A binder for this surface has to deal with mixed company. Lysines and glutamates sit side by side on the target's helices, while the neighboring loops offer small, nonpolar patches next to acidic residues. A side chain that suits one neighbor may offend the next. The target is a DUF982 domain-containing protein from Phyllobacterium, and the binder is a nanobody. Every structure and every outcome below was computed; nothing here was measured in a laboratory.

Target: MDDYRPFKIISVLRDGKSIGITSAYDAARYILEQWPEDAVGPKLETAKIILLKSLAHECSAAVARVAFVEGAKEAGIYIETSLRPPPTAKHGQRLGKRKPARRA

Starting nanobody: DVQLVESGGGVVQPGGSLRLSCVASGYTVSYLAVGWYRQAPGKEREKVAHIGVDGSTMYADSAKGRFTISRDESKNTVYLQMNSLRPEDTAAYYCRAYNGRTGKGYWGQGTLVTVSS

Backbone model:
């Protein structure tokens, strides 16, 4: 069980560079350590609450991801996923698999 | 660089209204997170209103229901409409913009609001 609560990568701008956020834990740390006070609005306040709930297993990581994206849009730092680079091959990826779902 | 110029302050009677303007230059205002702050003599500066890049708004309890922040992209300006003004709203009002792409914040010079009978 991954207590970090991973989710699909979110890309945000930091000092002109793209920073990837891949879990509810990393998103919460980013807010605490890197987020400027000047960029805090109502959607980021909501995201703080939802991220804590997700880390306590009270809601899904996907719900927390949506909340963080809305806060990032509010602050003007969100990088749209439709603009991300083409996928690159990864070792053992096909996908790793988060859920061997089909296994069956 | 971003420059901010406030205007619209003045002397009004209690119950009156003023609209403050914050004109931005050097960057498109809809890509900035913008807040209005005020500081009364002898008091700490406080944020009274905020508008995010996405247009979402947030207000201090002292301002809710009386103040409205808005943005006019065609004039590259953020406004603070202040209604039902009270003597305790007397302060210097400042706008501050945050540029998420550069990580930099900017202050305007301030505009004075005096509410007195």
């Amino acid at each position: 069980m991954d207590d970090y609560r991973p989710f699909k990568i979110i890309s945000v701008l930091r000092d002109g560079k793209s920073i990837g956020i891949t879990s509810a834990y990393d998103a919460a740390r980013y807010i605490l350590e890197q987020w400027p006070e000047d960029a805090v609005g109502p959607k980021l306040e909501t995201a703080k609450i939802i991220l804590l709930k997700s880390l306590a297993h009270e809601c899904s990581a996907a719900v927390a991801r949506v909340a963080f994206v809305e806060g990032a849009k509010e602050a003007g730092i969100y990088i749209e996923t439709s603009l991300r680079p083409p996928p690159t091959a990864k070792h053992g990826q096909r996908l790793g698999k988060r859920k061997p779902a089909r296994r069956a | 660089d971003v420059q901010l110029v406030e205007s619209g302050g003045g002397v009004v009677q209690p119950g009156g209204s003023l609209r403050l303007s914050c004109v931005a230059s050097g960057y498109t205002v809809s890509y900035l997170a913008v807040g209005w702050y005020r500081q009364a003599p002898g008091k700490e500066r406080e944020k009274v209103a905020h508008i995010g890049v996405d247009g979402s708004t947030m207000y201090a309890d002292s301002a809710k229901g009386r103040f409205t922040i808005s943005r006019d992209e065609s004039k590259n300006t953020v406004y603070l409409q202040m209604n039902s003004l009270r003597p305790e709203d007397t302060a210097a009002y400042y706008c501050r913009a945050y540029n998420g792409r550069t990580g930099k914040g900017y202050w305007g010079q301030g505009t004075l609001v005096t509410v007195s009978s």

Residues are numbered sequentially along each chain, not by an antibody scheme. On the target, the site combines K43, E70, K73 and E74 with the loop residues P36 to G41, P42, and a nonpolar group made of L13, A75, G76 and I77. In the starting model, the nanobody's CDR2 lay over the charged helices and its CDR3 reached the loops. Two salt bridges stood out: binder D54 with target K43, and binder R96 with target D38.

## Trial 1: T57->V

T57, in the binder's CDR2, made only slight contact with target P42. The mutation swapped its hydroxyl for a methyl group, leaving the size almost unchanged.

T57->V against the starting design: predicted better. It became the best design so far. V57 still only grazed P42, so its own contacts don't explain the gain. Elsewhere, the side chain of binder K47 gained a hydrogen bond to the backbone of target V40, which may have contributed.

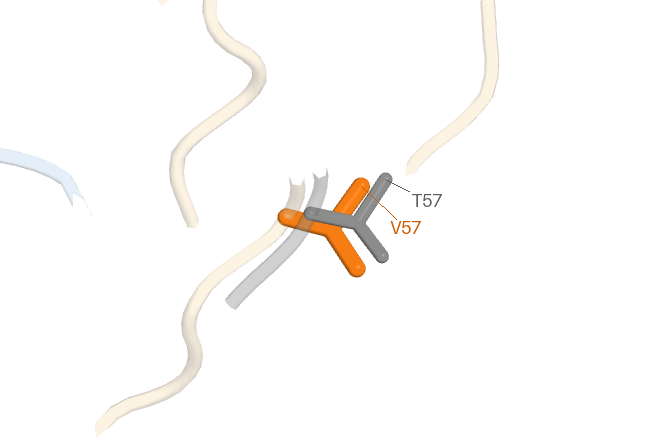
T57->V in close-up, with the old side chain gray and the new one orange; no target residue, which would be blue, lies close enough to be drawn. Dashes in these pictures mark polar contacts in a single prediction; only those that persist from model to model count as bonds in the text.

## Trial 2: G100->D

G100, in CDR3, lay lightly against target L13, A75, G76 and I77. Aspartate would add both a side chain and a negative charge.

Predicted binding with G100->D worsened by a wide margin, and the T57->V design was kept. The model gave no reliable placement for D100. Bulk and charge both arrived where glycine had neither, beside nonpolar neighbors; either could be to blame.

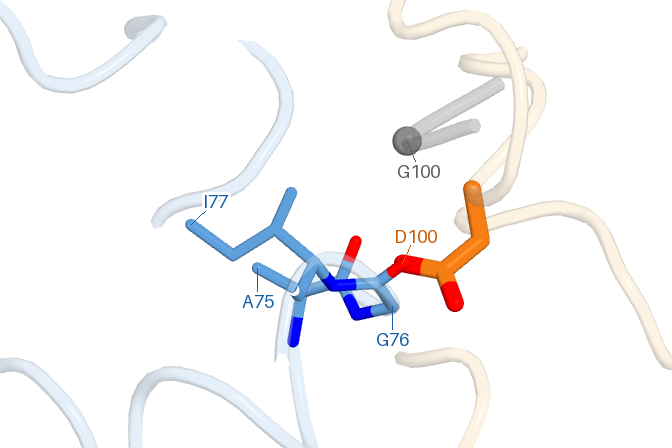
G100->D laid onto the earlier design's pose, near target A75, G76 and I77.

## Trial 3: V53->I + R96->K

This trial paired two conservative mutations. V53, in CDR2, shared a backbone-to-backbone hydrogen bond with target E74 and packed against G76. R96, in CDR3, formed a salt bridge with target D38. Isoleucine is slightly larger than valine; lysine keeps arginine's positive charge.

The V53->I + R96->K variant showed far poorer predicted binding, so the best design so far was unchanged. Neither new residue could be placed reliably. Because lysine keeps the charge, charge loss cannot be the reason, and the pair does not reveal which mutation did the harm.

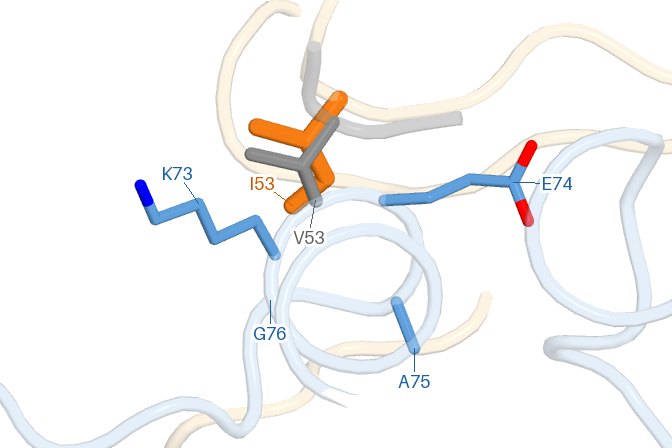
V53->I in close-up, with target K73, E74, A75 and G76.

## Trial 4: Y98->Q + G100->Q

Y98, in CDR3, packed its aromatic ring on target P36, D38 and A39. G100 kept its light touch on L13, A75, G76 and I77. Both became glutamine, which is polar, uncharged and flexible.

Y98->Q + G100->Q against the best design so far: predicted far worse, and not carried forward. No dependable contacts emerged for either glutamine. One mutation removed an aromatic ring and the other added bulk, so a likely cause exists at each position, but the trial cannot separate them.

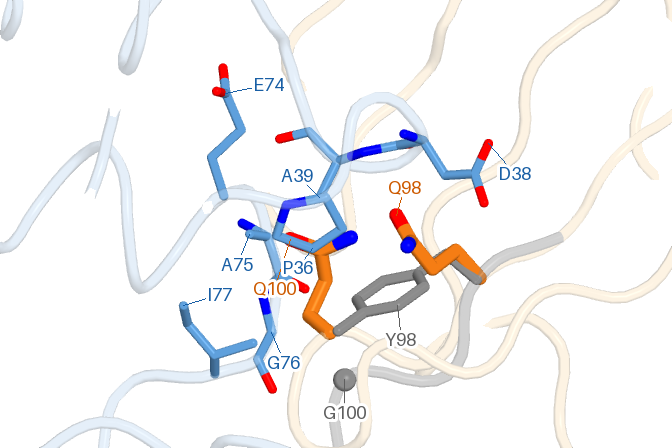
Y98->Q and G100->Q laid onto the earlier design's pose, with target P36, D38, A39, E74, A75, G76 and I77.

## Trial 5: G100->A

Here G100, still lightly touching target L13, A75, G76 and I77, gained just a methyl group. Alanine brings no charge and very little size.

Predicted binding with G100->A worsened greatly, and the best design so far stayed in place. A100 had no trustworthy position in the model. With charge ruled out for this variant, the likely reason is that even a small side chain is unwelcome here, whether because space is short or because the loop needs glycine's flexibility.

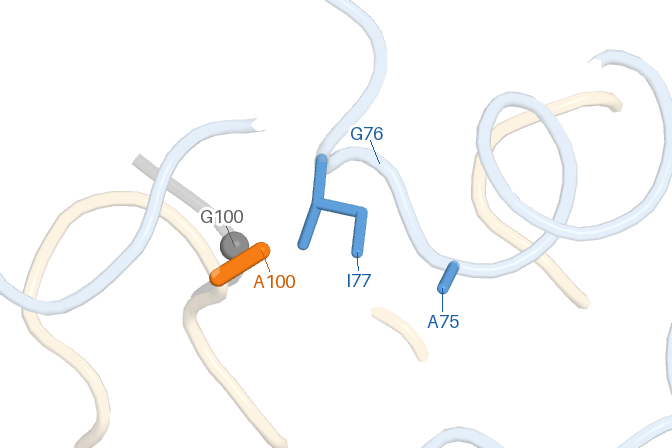
G100->A in close-up, beside target A75, G76 and I77.

## Trial 6: D54->H

D54, in CDR2, formed a salt bridge with target K43 and packed on E74, whose matching negative charge was uncomfortably close. Histidine would remove that clash of charges, but also the partner for K43.

The D54->H variant showed poorer predicted binding, a plain loss rather than a collapse, and it was set aside. H54 packed on K73 alone. Probably that single contact did not make up for the lost salt bridge.

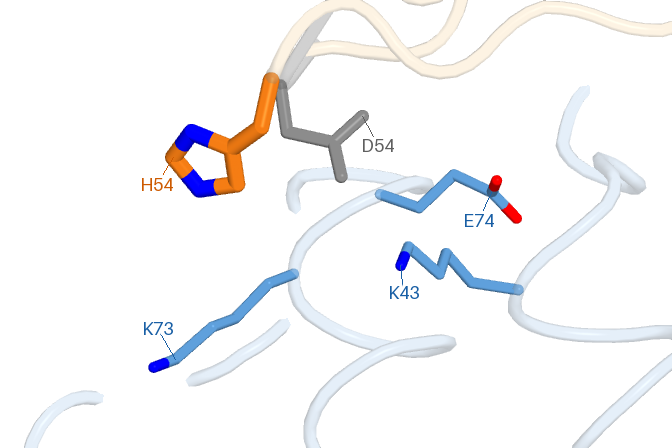
D54->H in close-up, with target K43, K73 and E74.

## Trial 7: D54->I + Y98->W

D54 again started with its salt bridge to target K43 and its awkward closeness to E74, while Y98 packed on P36, D38 and A39. One mutation replaced a charge with a branched nonpolar side chain; the other enlarged an aromatic one.

D54->I + Y98->W against the best design so far: predicted better, and carried forward. I54 packed on K43, K73 and E74, while W98 kept the tyrosine's contacts and added A75 and I77. The broader nonpolar contact plausibly outweighed the lost salt bridge, though the two mutations cannot be credited separately.

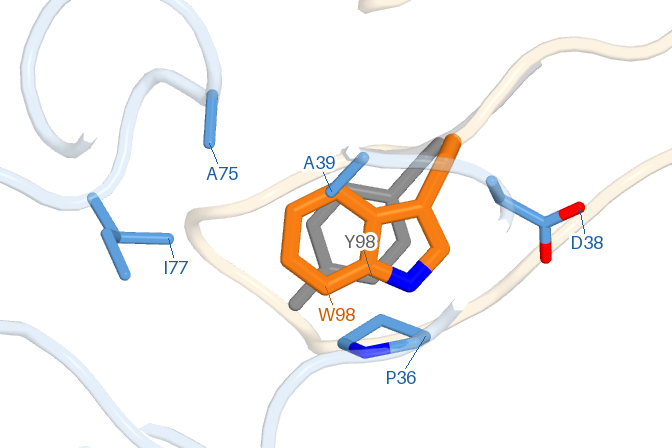
Y98->W in close-up, with target P36, D38, A39, A75 and I77.

## Trial 8: G100->E + R101->F

G100 still rested lightly on target L13, A75, G76 and I77, and its neighbor R101 packed on L13. The mutations brought in a long acidic side chain and traded a positive charge for an aromatic ring.

Predicted binding with G100->E + R101->F worsened sharply, leaving the best design so far as it was. Neither residue settled into a believable contact. Added bulk at position 100 may be part of the reason; the share due to R101->F is unknown.

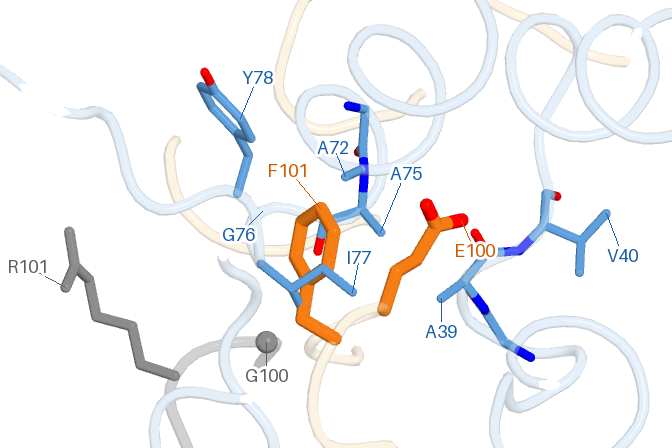
R101->F and G100->E laid onto the earlier design's pose, near target residues including D38, E74, A75, G76 and I77.

## Trial 9: I54->S + G100->P

I54 packed on target K43, K73 and E74, and G100 brushed L13, A75, G76 and I77. Serine is small and polar, while proline is rigid.

The I54->S + G100->P variant showed far poorer predicted binding and was dropped. Contacts for the new residues could not be read with any confidence. Serine offers much less nonpolar surface and proline restricts the backbone, so either could have contributed.

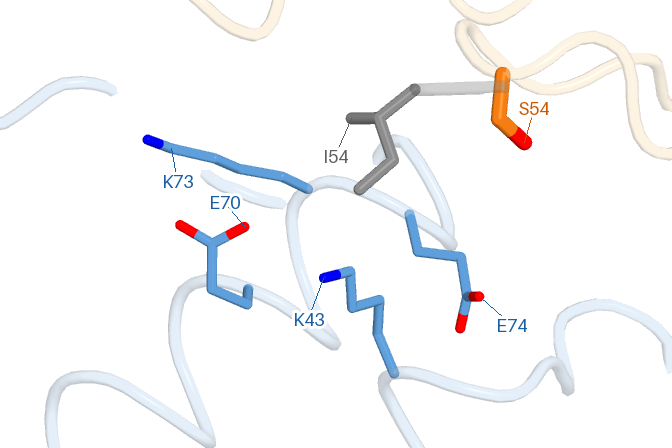
I54->S in close-up, with target K43, E70, K73 and E74.

## Trial 10: I54->Q + W98->L

I54 covered target K43, K73 and E74; W98 spanned P36, D38, A39, A75 and I77. Glutamine is polar, and leucine is nonpolar but smaller than tryptophan and not aromatic.

I54->Q + W98->L against the best design so far: predicted far worse, so both original residues were retained. The model was unsure where Q54 and L98 would sit. The likely reason is lost nonpolar and aromatic contact, with the balance between the two unresolved.

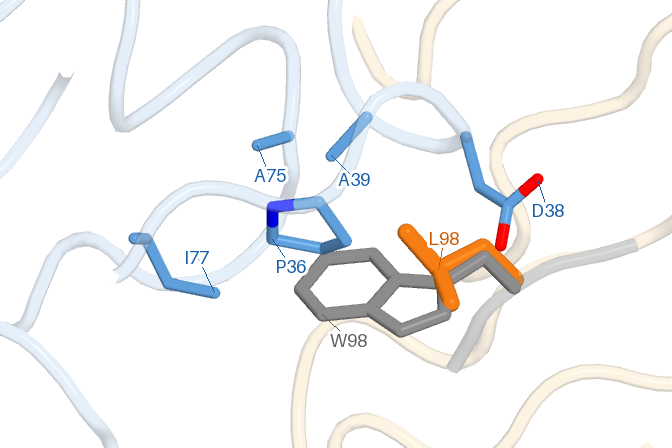
W98->L laid onto the earlier design's pose, with target P36, D38, A39, A75 and I77.

## Trial 11: V57->T + G100->K

V57 made slight contact with target P42, and G100 with L13, A75, G76 and I77. This trial restored the starting threonine at 57 and placed a long, positively charged side chain at 100.

Predicted binding with V57->T + G100->K worsened severely, and the best design so far held its place. Neither residue was modelled with certainty. T57 had been tolerated in the starting design, so the lysine is the likelier culprit, though the pair does not prove it.

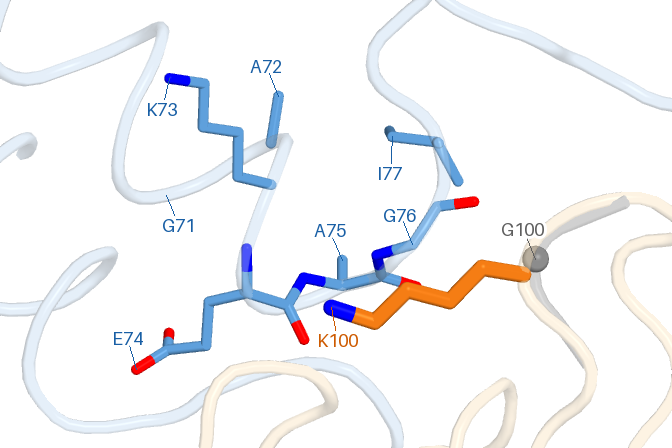
G100->K laid onto the earlier design's pose, near target residues including K73, E74, A75, G76 and I77.

## Trial 12: R101->I

R101 packed on target L13. Isoleucine is nonpolar, like L13 itself, but shorter than arginine and uncharged.

The R101->I variant showed far poorer predicted binding and was not adopted. I101 had no well-defined position. On paper, isoleucine should suit a leucine, so the contacts do not explain this result; arginine's length or charge may matter in a way they do not show.

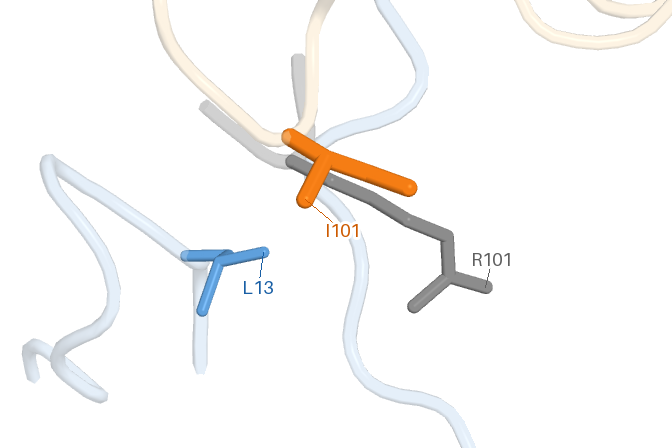
R101->I in close-up, with target L13.

## Trial 13: V53->G + I54->D

V53 shared its backbone hydrogen bond with target E74 and packed on E74 and G76. I54 packed on K43, K73 and E74. Glycine would strip away the first side chain; aspartate would restore the starting residue at 54.

V53->G + I54->D against the best design so far: predicted far worse, and rejected. The new contacts remained undetermined. Both mutations gave up nonpolar surface, a plausible common reason, but their effects cannot be told apart.

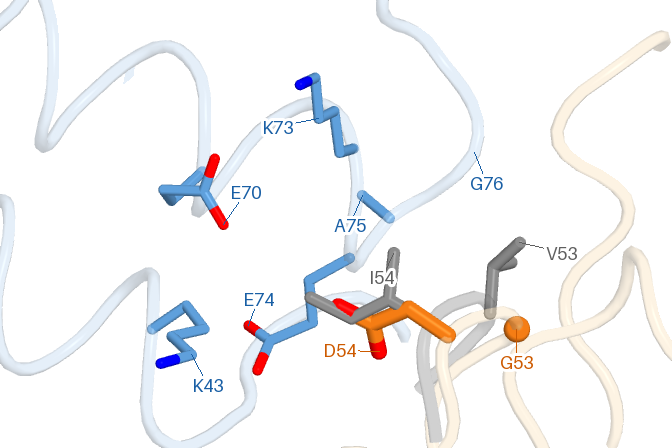
I54->D and V53->G laid onto the earlier design's pose, with target K43, E70, K73, E74, A75 and G76.

## Trial 14: M58->I

M58, in CDR2, packed on target G41 and P42. Isoleucine is also nonpolar, but shorter and branched.

Predicted binding with M58->I worsened by a large amount, so M58 stayed. I58 could not be positioned reliably. Since both residues are nonpolar, the difference probably lies in shape: methionine's longer, more flexible chain may fit better.

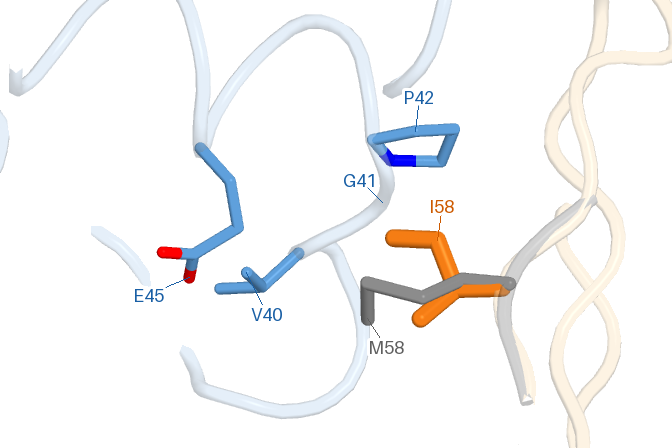
M58->I laid onto the earlier design's pose, with target V40, G41, P42 and E45.

## Trial 15: G100->R + T102->F

G100 lightly met target L13, A75, G76 and I77, and T102 just reached D15. Both mutations added considerable bulk, one with a positive charge and the other with an aromatic ring.

The G100->R + T102->F variant showed far poorer predicted binding, and the best design so far went unchanged. No reliable contacts could be assigned to either residue. Crowding is a reasonable suspicion, but the effect of T102->F alone remains unknown.

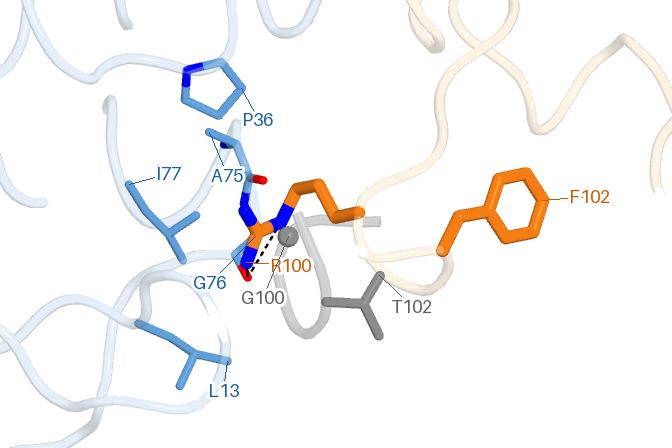
G100->R and T102->F in close-up, with target L13, P36, A75, G76 and I77.

## Trial 16: H50->F + G105->A

H50, in CDR2, packed on target A39, V40 and G41. G105, in CDR3, had no lasting contact with the target. The mutations exchanged a polar ring for a nonpolar one and added a methyl group.

H50->F + G105->A against the best design so far: predicted better, and carried forward. F50 kept the histidine's contacts and added P42 and E74, while A105 came just within reach of D38. Greater nonpolar contact from F50 is the likelier reason, though the two mutations were not tested apart.

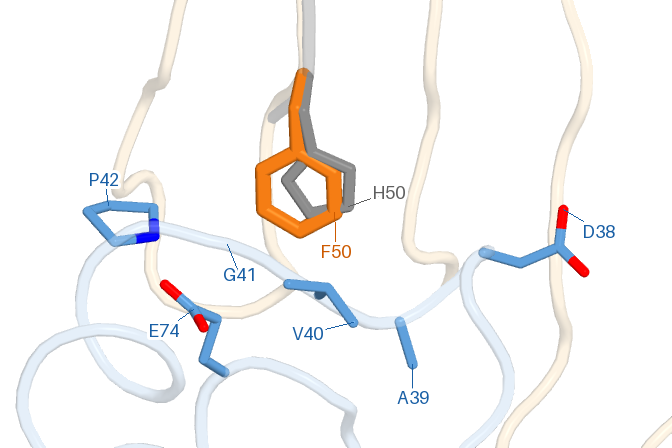
H50->F in close-up, with target D38, A39, V40, G41, P42 and E74.

## The final design

The overall best design is the one from trial 16. It carries H50->F, D54->I, T57->V, Y98->W and G105->A, and its predicted binding is far better than that of the starting design.

Final nanobody: DVQLVESGGGVVQPGGSLRLSCVASGYTVSYLAVGWYRQAPGKEREKVAFIGVIGSVMYADSAKGRFTISRDESKNTVYLQMNSLRPEDTAAYYCRAWNGRTGKAYWGQGTLVTVSS

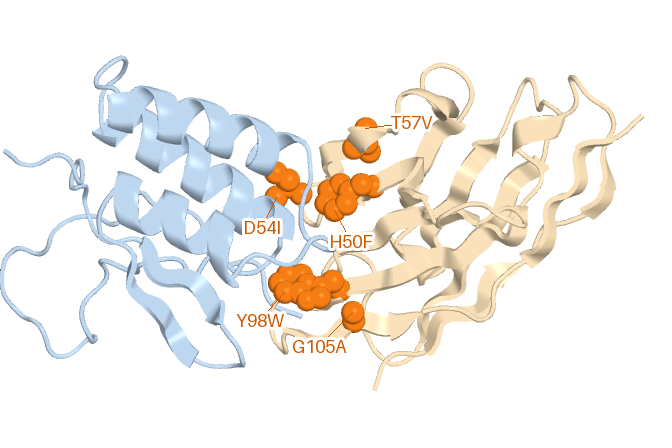
The whole final complex, with the target pale blue, the binder pale orange, and the side chains that differ from the start shown as orange spheres.

## What this target wants from a binder

The predictions favor broad nonpolar contact held in place by a few polar anchors. In the binder's CDR2, they favor phenylalanine at 50, against target A39 to P42, and isoleucine at 54, across K43, K73 and E74. Both arrived alongside another mutation, so their separate value is uncertain. At 54, histidine alone was predicted to be worse, while serine, glutamine and a return to aspartate failed only in pairs. Valine at 57 was favored on its own, and methionine at 58 over isoleucine.

In CDR3, a large aromatic side chain at 98 looks best suited to the patch from P36 to A39 plus A75 and I77. Tryptophan came in with I54, and glutamine and leucine were each tried only in company, so this lesson is likely rather than settled.

The polar anchors are R96, with its salt bridge to target D38; S56, hydrogen-bonded to E74; the backbone of V53, also bonded to E74; and K47, reaching the backbone of E37 and V40. S56 and K47 were never varied, and changes at 53 and 96 were tested only in combinations.

The clearest warning concerns G100. Alanine and aspartate each failed there alone, and every pair that replaced this glycine was also predicted to be far worse. Keep it, and keep R101 too: isoleucine failed there by itself, for reasons the contacts leave open.